Designing a nanobody against phosphoribosyl-ATP pyrophosphatase

The target is phosphoribosyl-ATP pyrophosphatase from Cutibacterium acnes.

Target sequence: MSKTFEELFAELAIKSQTRPAGSGTVEELDRGVHAIGKKIVEEASEVWMAAEHEGNERLAEEICQEIYHLQVMMIKQGLSLDDVYKHL

Starting nanobody, numbered sequentially rather than by an antibody scheme: QVQLQESGGGLVQPGGSLRLSCAASGLTSRNQVLGWFRQAPGKEREFVAMILLGGGAADYADSVKGRFTISRDNGKNTVYLQMDSLKPEDTAVYYCAALKSITPLFRNPEQYSSWGQGTQVTVSS

Predicted structure:
Amino acid sequence: MSKTFEELFAELAIKSQTRPAGSGTVEELDRGVHAIGKKIVEEASEVWMAAEHEGNERLAEEICQEIYHLQVMMIKQGLSLDDVYKHL
Amino acid sequence: QVQLQESGGGLVQPGGSLRLSCAASGLTSRNQVLGWFRQAPGKEREFVAMILLGGGAADYADSVKGRFTISRDNGKNTVYLQMDSLKPEDTAVYYCAALKSITPLFRNPEQYSSWGQGTQVTVSS
Repeated sequence: MSKTFEELFAELAIKSQTRPAGSGTVEELDRGVHAIGKKIVEEASEVWMAAEHEGNERLAEEICQEIYHLQVMMIKQGLSLDDVYKHL
Repeated sequence: QVQLQESGGGLVQPGGSLRLSCAASGLTSRNQVLGWFRQAPGKEREFVAMILLGGGAADYADSVKGRFTISRDNGKNTVYLQMDSLKPEDTAVYYCAALKSITPLFRNPEQYSSWGQGTQVTVSS
């Protein structure tokens, strides 16, 4: 089965608590909101360039990376899924 | 309305096993969590384990990791806590709790909106 948005978020939430050694997620969380925000912006440009020039398989990969960094921001700030979903 | 009822507590010898059950109703979303907490006399409620309803991601307190297993049945109406290699330190009232939406704060009991009545587990010679 493929991993859903909710399953990925739970995985990141768990990782933020267990803090496994060598985790890129934990390192990004520790760098803070500014660093996470820069990753979000960087990945947004990769999504755009993939849509313009690189085809749908690459585009899907970049969208997944953008989702990942958005979720890292949610974890950093202590948001639940419903904190975000209520605005949809 | 989420409603929770624990069962399966009892008296067991050190090294023994128990299986706790939490009968749950009103849980319909994949982003909801069922958790187990415990409270020993004179202590605050502490996190034991949790399971996400969507996909079954689980986490455990360090003190029980490797000894306790959280699971749920296919119908999604009962969550279990299999407790193996029980120690006297595991003696407590065990509570099932529901979290409306997964958050990184899932180990904090204040995040949980619904609670069962509790079931006593006593590990003693």

Every structure and binding effect described here comes from computed models of the complex, not from measurement.

1. What happens with asparagine in place of both Gly55 in the binder's CDR2 loop and Arg107 in its CDR3 loop? Result: Predicted affinity falls sharply, so the starting design remains the reference, the best design so far. Originally, Gly55 grazes the target's Glu7 and Arg107 rests against its Gln17. The variant cannot be placed reliably on the target. Losing glycine's flexibility or arginine's reach could each be responsible.

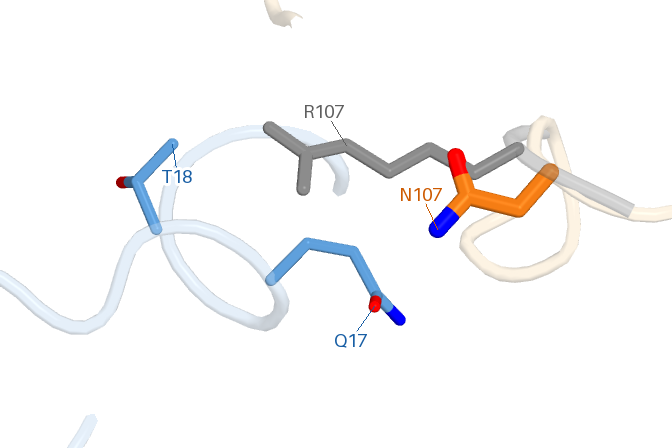
Asparagine in place of Arg107 near target Gln17 and Thr18, with the old side chain gray, the new one orange and target residues blue. Here and below, any dashes link polar atoms that lie close in one sampled model; the text counts only contacts that most of the models share.

2. How does valine in place of Ile102 in CDR3 fare? Result: It is predicted to weaken binding and is dropped. Both residues sit against the target's Phe9, Ala10 and Leu81 and hydrogen-bond to Leu81, backbone to backbone. Binder Leu52 even gains contact with target Ile14. The contacts alone don't explain the loss, though valine, one carbon smaller, may fill this hydrophobic patch less completely.

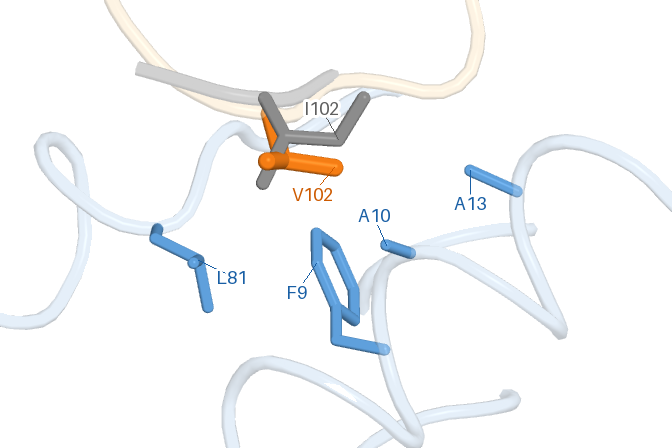
Valine in place of Ile102, with target Phe9, Ala10, Ala13 and Leu81.

3. What about isoleucine in place of Asp59 in CDR2, with arginine in place of Ser101 in CDR3? Result: The variant is predicted to bind far worse and is set aside. In the reference, Asp59 touches target Ile14, while Ser101 hydrogen-bonds to the backbone of target Leu81 and Asp82. No dependable binding arrangement emerges after the change. Arginine may be too large for a site so near the target's backbone, but the isoleucine could also contribute.

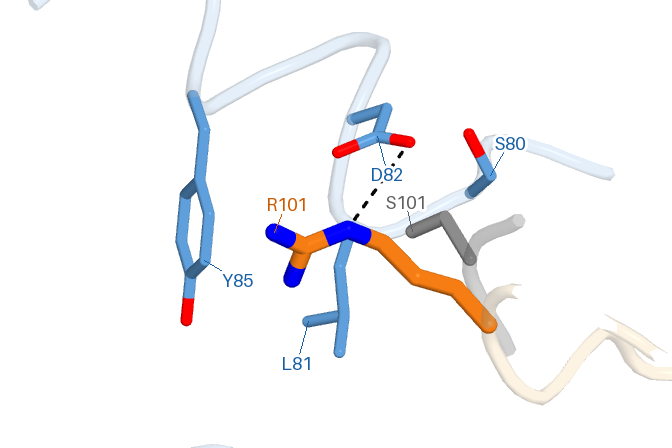
Arginine in place of Ser101, with target Ser80, Leu81, Asp82 and Tyr85.

4. What if CDR3 has tryptophan in place of Ile102 and leucine in place of Phe106? Result: The pair is predicted to be highly deleterious, and the reference stands. Ile102 normally covers target Phe9, Ala10 and Leu81, and Phe106 lies along Ala13, Ile14 and Gln17 on the target's N-terminal helix. The variant's placement is uncertain. Crowding by tryptophan and loss of the flat ring at 106 are both plausible causes.

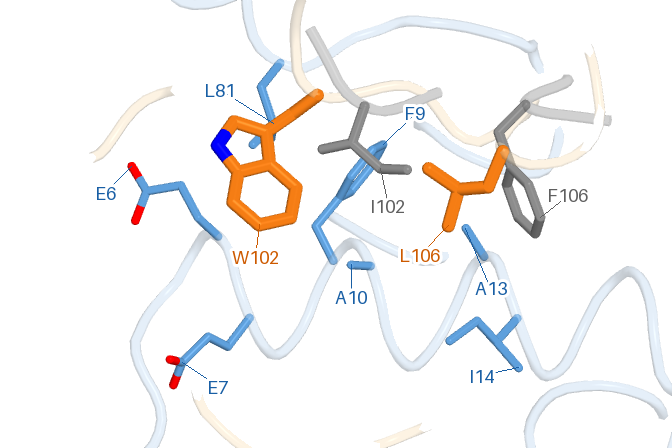
Tryptophan in place of Ile102 and leucine in place of Phe106, with target residues including Phe9, Ala10, Ile14 and Leu81.

5. What comes of threonine in place of Ala58 in CDR2 and tyrosine in place of Phe106 in CDR3? Result: Together they are predicted to be neutral, and neither is carried forward. Thr58 skims target Ile14, as alanine does, and also Thr18. Tyr106 keeps the ring against target Ile14 and Gln17 but leaves Ala13. Binder Leu52 gains target Ile14, while Ser101 loses its hydrogen bond to target Asp82 and Ile102 lets go of target Leu81. Contacts can evidently shift without moving the overall prediction.

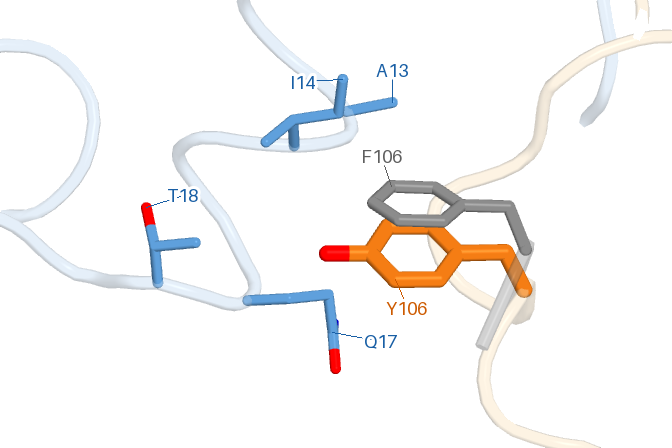
Tyrosine in place of Phe106, with target Ala13, Ile14, Gln17 and Thr18.

6. How does the binder respond to tryptophan in place of Leu52 in CDR2 and tyrosine in place of Ile102 in CDR3? Result: Predicted affinity falls, leaving the reference unchanged. Trp52 extends beyond target Ala10 to Glu6 and Glu7. Tyr102 trades packing against target Leu81 for Ala13, keeps the backbone bond to Leu81 and hydrogen-bonds to the backbone of Ala10. Binder Thr103 and Leu105 also engage target Gly78. The lost packing against Leu81 may outweigh these gains, although neither substitution is tested alone.

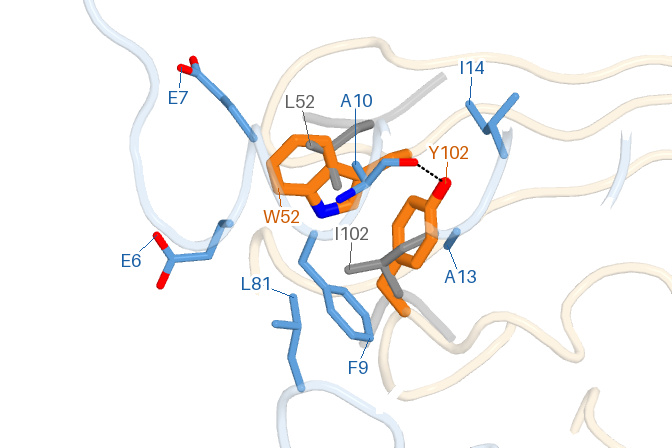
Tyrosine in place of Ile102 and tryptophan in place of Leu52, with target residues including Glu6, Phe9, Ala10 and Leu81.

7. What does isoleucine in place of both Leu52 in CDR2 and Leu105 in CDR3 do? Result: This is predicted to weaken binding greatly and is discarded. Leu52 meets target Ala10 in the reference, and Leu105 only brushes target Gly78. The variant has no convincing docked position. Isoleucine branches nearer the backbone than leucine and might reshape either loop, but these modest contacts don't explain so large an effect.

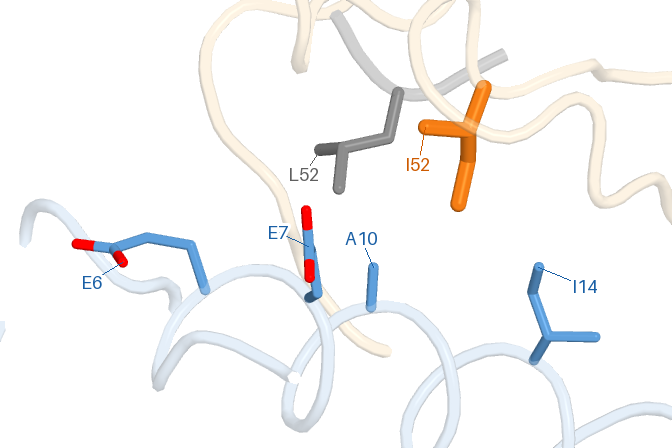
Isoleucine in place of Leu52, with target Glu6, Glu7, Ala10 and Ile14.

8. What is the effect of histidine in place of Ser101 in CDR3? Result: The substitution is predicted to be very harmful and is not kept. Serine hydrogen-bonds to the backbone of target Leu81 and Asp82, where a loop gives way to a helix. With histidine, the complex can no longer be modelled with confidence. Since the variant carrying arginine here also fares badly, the site probably needs a small side chain as well as a polar one.

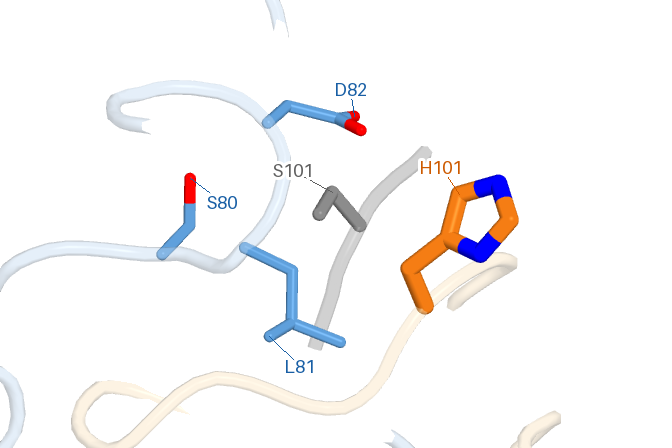
Histidine in place of Ser101, with target Ser80, Leu81 and Asp82.

9. What about leucine in place of Asn31 in CDR1, with tyrosine in place of Phe106 in CDR3? Result: The variant is predicted to bind better and becomes the reference. Leu31 keeps asparagine's contact with target Glu6 but gives up Leu81 and the hydrogen bond to Asp82. Tyr106 holds target Ile14 and Gln17 without Ala13. Binder Leu52 shifts from target Ala10 to Ile14, and Ser101 disengages from target Asp82. These changes, mostly losses, don't account for the gain, and neither substitution can take sole credit.

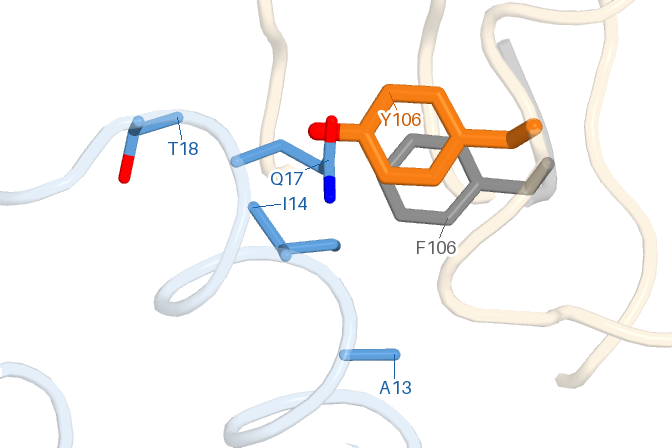
Tyrosine in place of Phe106, beside target Ala13, Ile14, Gln17 and Thr18.

10. What if CDR3 carries tryptophan in place of Pro104 and asparagine in place of Arg107? Result: Predicted affinity falls steeply, and the reference stays. Pro104 nestles among target Phe9, Ala13, Ile75 and Gly78, and its backbone hydrogen-bonds to target Gln17, which Arg107 just reaches. The variant finds no reliable fit. Exchanging a compact, rigid proline for the largest side chain could disrupt both packing and loop shape, though Asn107 also appears in the poorly faring variant of trial 1.

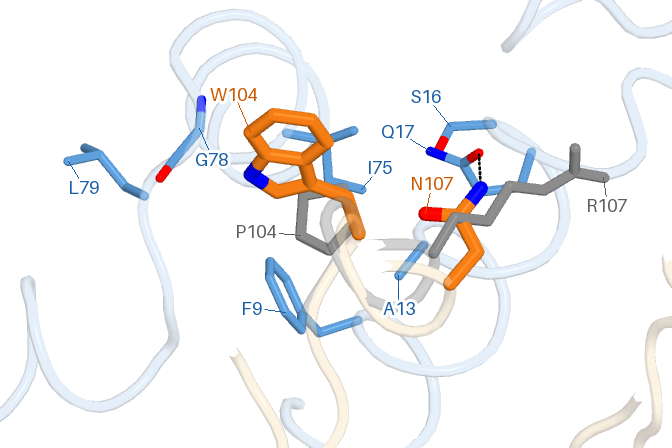
Tryptophan in place of Pro104 and asparagine in place of Arg107, with target residues including Phe9, Ala13, Gln17 and Ile75.

11. What does threonine in place of Ala58 in CDR2 do alone? Result: It is predicted to be harmless but brings no gain, so alanine stays. Alanine grazes target Thr18, and threonine makes similarly faint contact with Ile14 and Thr18. The position appears to lie at the rim of the interface, where a slightly larger side chain matters little.

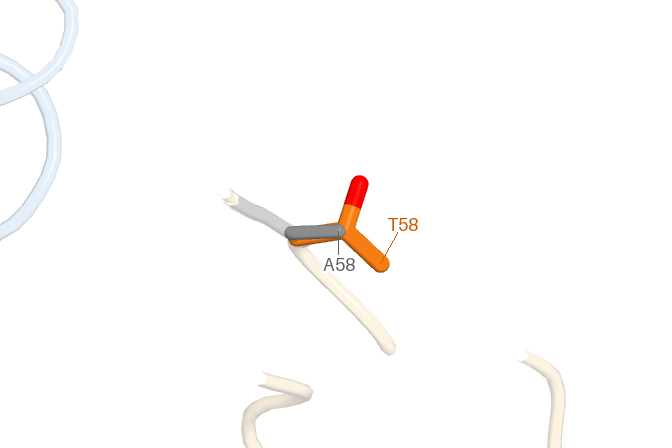
Threonine in place of Ala58, with no target residue near enough to be drawn.

12. How do tyrosine in place of Ile102 and histidine in place of Tyr106 fare in CDR3? Result: The design is predicted to bind much worse and is dropped. In the current reference, Ile102 lies against target Ala10 and Ile14, and Tyr106 against target Ile14 and Gln17. The variant's model is too uncertain to yield contacts. Tyr102 accompanies a milder loss in trial 6, so the smaller, more polar histidine ring may add to the damage, though the backgrounds differ.

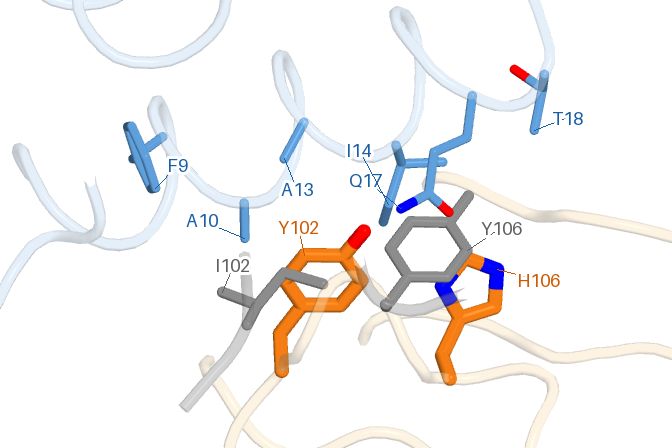
Tyrosine in place of Ile102 and histidine in place of Tyr106, with target residues including Phe9, Ala10, Ile14 and Gln17.

13. What follows from serine in place of Leu31 in CDR1 and phenylalanine in place of Tyr106 in CDR3? Result: The pair is predicted to be deleterious, so leucine and tyrosine remain. Position 31 moves from target Glu6 to Leu81, and Phe106 adds target Ala13, which binder Pro104 loses. Leu52 regains target Ala10, and Ser101 recovers its hydrogen bond to target Asp82. Much of the starting contact pattern thus returns, without revealing which substitution causes the decline.

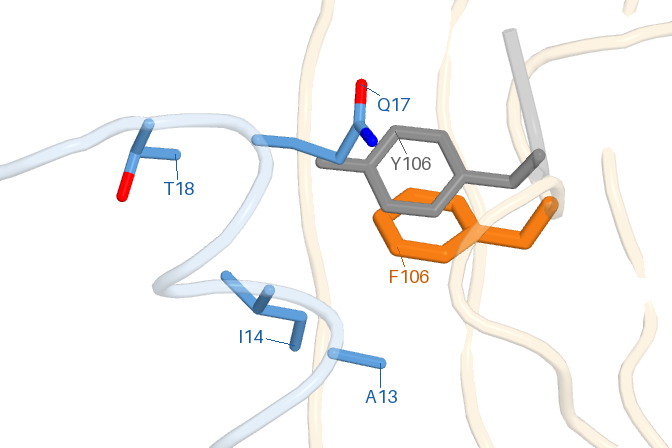
Phenylalanine in place of Tyr106, with target Ala13, Ile14, Gln17 and Thr18.

14. What happens with phenylalanine in place of Leu52 in CDR2? Result: Predicted affinity rises, and this design becomes the reference. Where leucine touches target Ile14, phenylalanine lies against Glu6 and Ala10. Binder Leu31 picks up target Leu81 and Tyr85, and Asp59 moves from target Thr18 to Ile14. The tiny side chain of Ala10 plausibly leaves room for a flat ring on the helix. Tryptophan reaches the same area in trial 6, but its effect there cannot be separated from that of Tyr102.

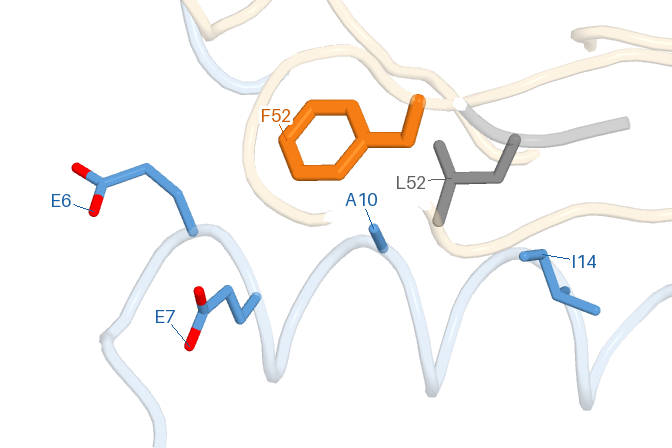
Phenylalanine in place of Leu52, with target Glu6, Glu7, Ala10 and Ile14.

15. How does glycine in place of Thr103 in CDR3 fare? Result: It is predicted to be neutral, and the reference keeps threonine. Thr103 leans on Ser80 in the target's loop, whereas glycine makes only glancing contact with target Phe9, Ala13, Leu79 and Ser80. Binder Pro104 also loses target Ala13. Since it can be removed at little cost, the threonine side chain probably contributes little.

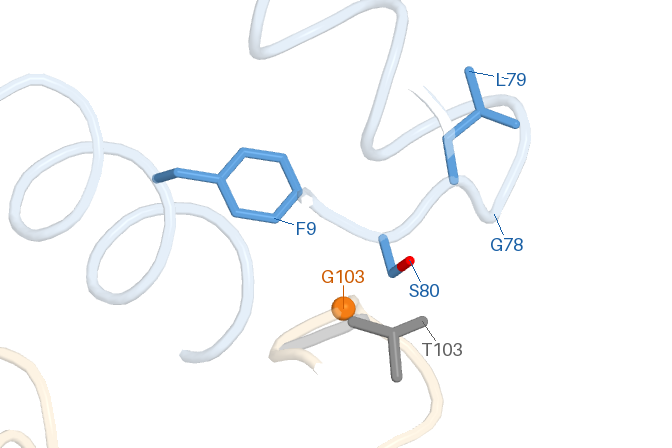
Glycine in place of Thr103, with target Phe9, Gly78, Leu79 and Ser80.

16. What about arginine in place of Tyr106 in CDR3? Result: This is predicted to weaken binding severely and is rejected. Tyrosine spans target Ala13, Ile14 and Gln17, but the arginine variant has no trustworthy position on the target. Here the effect belongs to position 106 alone. A flexible, charged side chain is probably a poor replacement for a broad ring on this largely nonpolar stretch of helix.

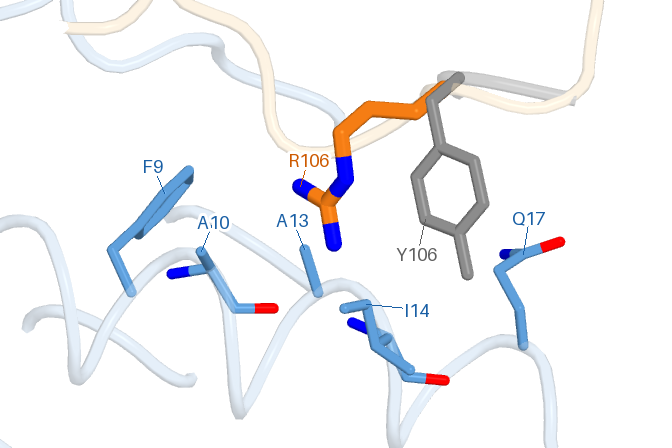
Arginine in place of Tyr106, laid onto the earlier design's pose, with target Phe9, Ala10, Ala13, Ile14 and Gln17.

17. What comes of aspartate in place of Arg30 in CDR1 and asparagine in place of Asp59 in CDR2? Result: The combination is predicted to be very harmful, and the reference holds. Arg30 brushes target Glu7, while Asp30 has no consistent partner. Asn59 keeps the contact with target Ile14. Binder Phe52 gains target Glu7, but Leu31 loses target Leu81 and Tyr85, and Tyr106 loses target Ala13. A negative charge near the acidic Glu6 and Glu7 of the target may be repelled, although Asn59 cannot be ruled out.

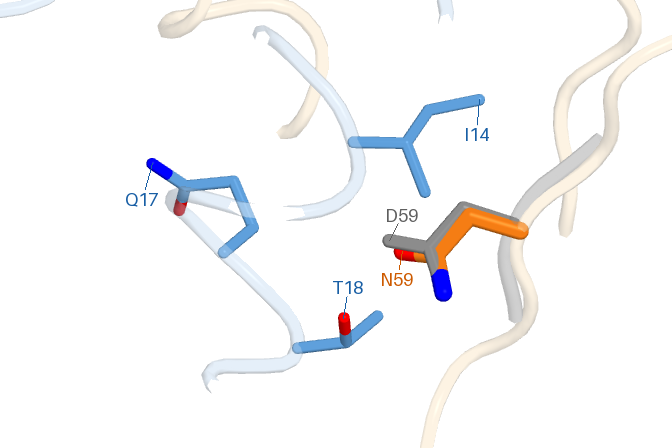
Asparagine in place of Asp59, with target Ile14, Gln17 and Thr18.

18. What if the binder has arginine in place of Met50 in CDR2 and isoleucine in place of Tyr106 in CDR3? Result: It is predicted to bind far worse, and neither substitution is retained. Met50 lightly touches target Ile14, which Tyr106 covers along with Ala13 and Gln17. How the variant would dock is unclear. Placing a charge beside hydrophobic Ile14 and removing the ring that covers it could each be costly.

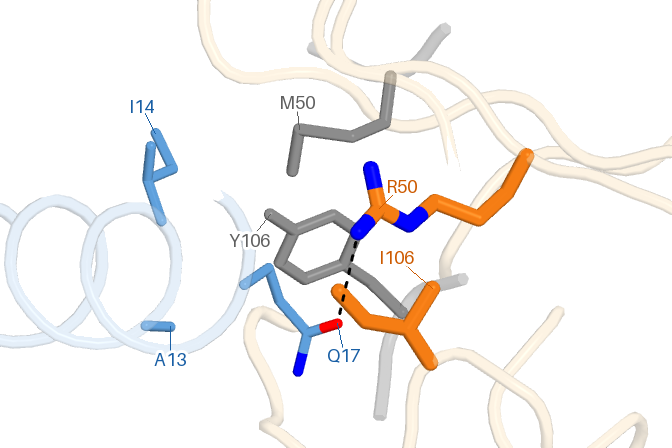
Isoleucine in place of Tyr106 and arginine in place of Met50, with target Ala13, Ile14 and Gln17.

19. What is the effect of asparagine in place of Leu31 in CDR1 and arginine in place of Thr103 in CDR3? Result: The pair is predicted to be beneficial and is adopted. Arg103 keeps the contact with target Ser80, hydrogen-bonds to the backbone of Gly78 and forms a salt bridge with Asp83. Asn31 retains target Leu81 but not Glu6 or Tyr85, and target Ala13 passes from binder Pro104 to Ile102. Arginine's reach and positive charge offer a likely explanation, though it is not tested alone.

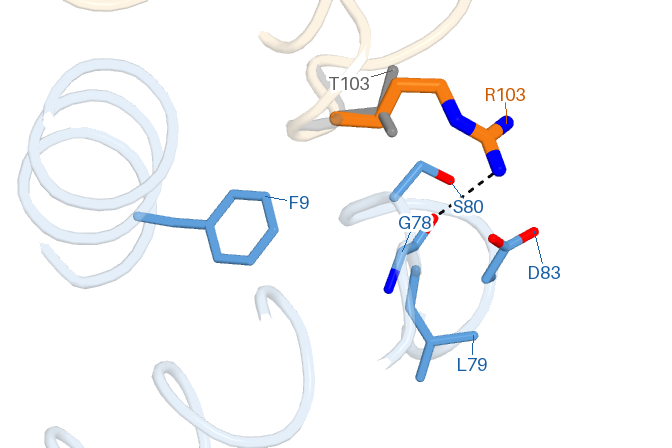
Arginine in place of Thr103, with target Phe9, Gly78, Leu79, Ser80 and Asp83.

The design from trial 19 is the best overall. It is predicted to bind far better than the start, and its interface is modelled with confidence. It carries phenylalanine in place of Leu52, arginine in place of Thr103 and tyrosine in place of Phe106, while position 31 is back to its original asparagine.

Final sequence: QVQLQESGGGLVQPGGSLRLSCAASGLTSRNQVLGWFRQAPGKEREFVAMIFLGGGAADYADSVKGRFTISRDNGKNTVYLQMDSLKPEDTAVYYCAALKSIRPLYRNPEQYSSWGQGTQVTVSS

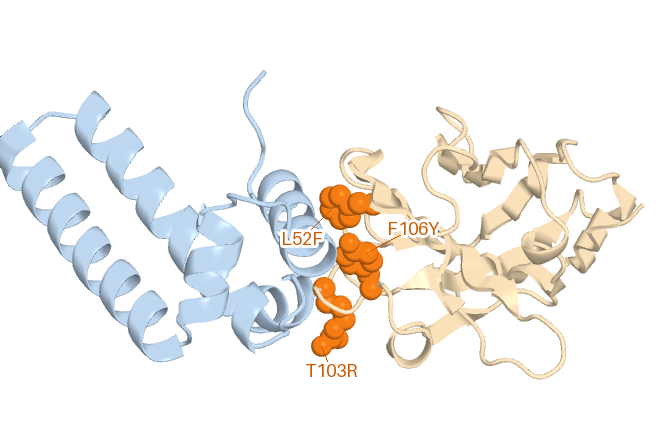
The whole final complex, with the target pale blue, the binder pale orange and the side chains that differ from the start as orange spheres.

What does this target want from a binder? The predictions favor a CDR3 that bridges the target's N-terminal helix and its stretch from Gly78 to Asp83. At the core, they favor a small serine at 101 to hydrogen-bond with the target's backbone, isoleucine at 102 against target Phe9, Ala10, Ala13 and Leu81, and a compact proline at 104 beside target Ile75 and Gly78. Position 106 does best with a six-membered aromatic ring over target Ile14 and Gln17, though tyrosine's advantage over phenylalanine is not isolated.

Around that core, the predictions favor phenylalanine at binder position 52, over target Glu6 and Ala10, and probably arginine at 103, within reach of target Asp83. Binder Asn31, Asp59 and Arg107 supply supporting contacts with target Leu81, Ile14 and Gln17 respectively, and position 58 accepts alanine or threonine.

The clearest things to avoid, each predicted to be harmful alone, are histidine at 101, valine at 102 and arginine at 106. Paired substitutions also argue, less directly, against aromatic rings at 102 or 104, asparagine at 107, a negative charge at 30 and a positive charge at 50.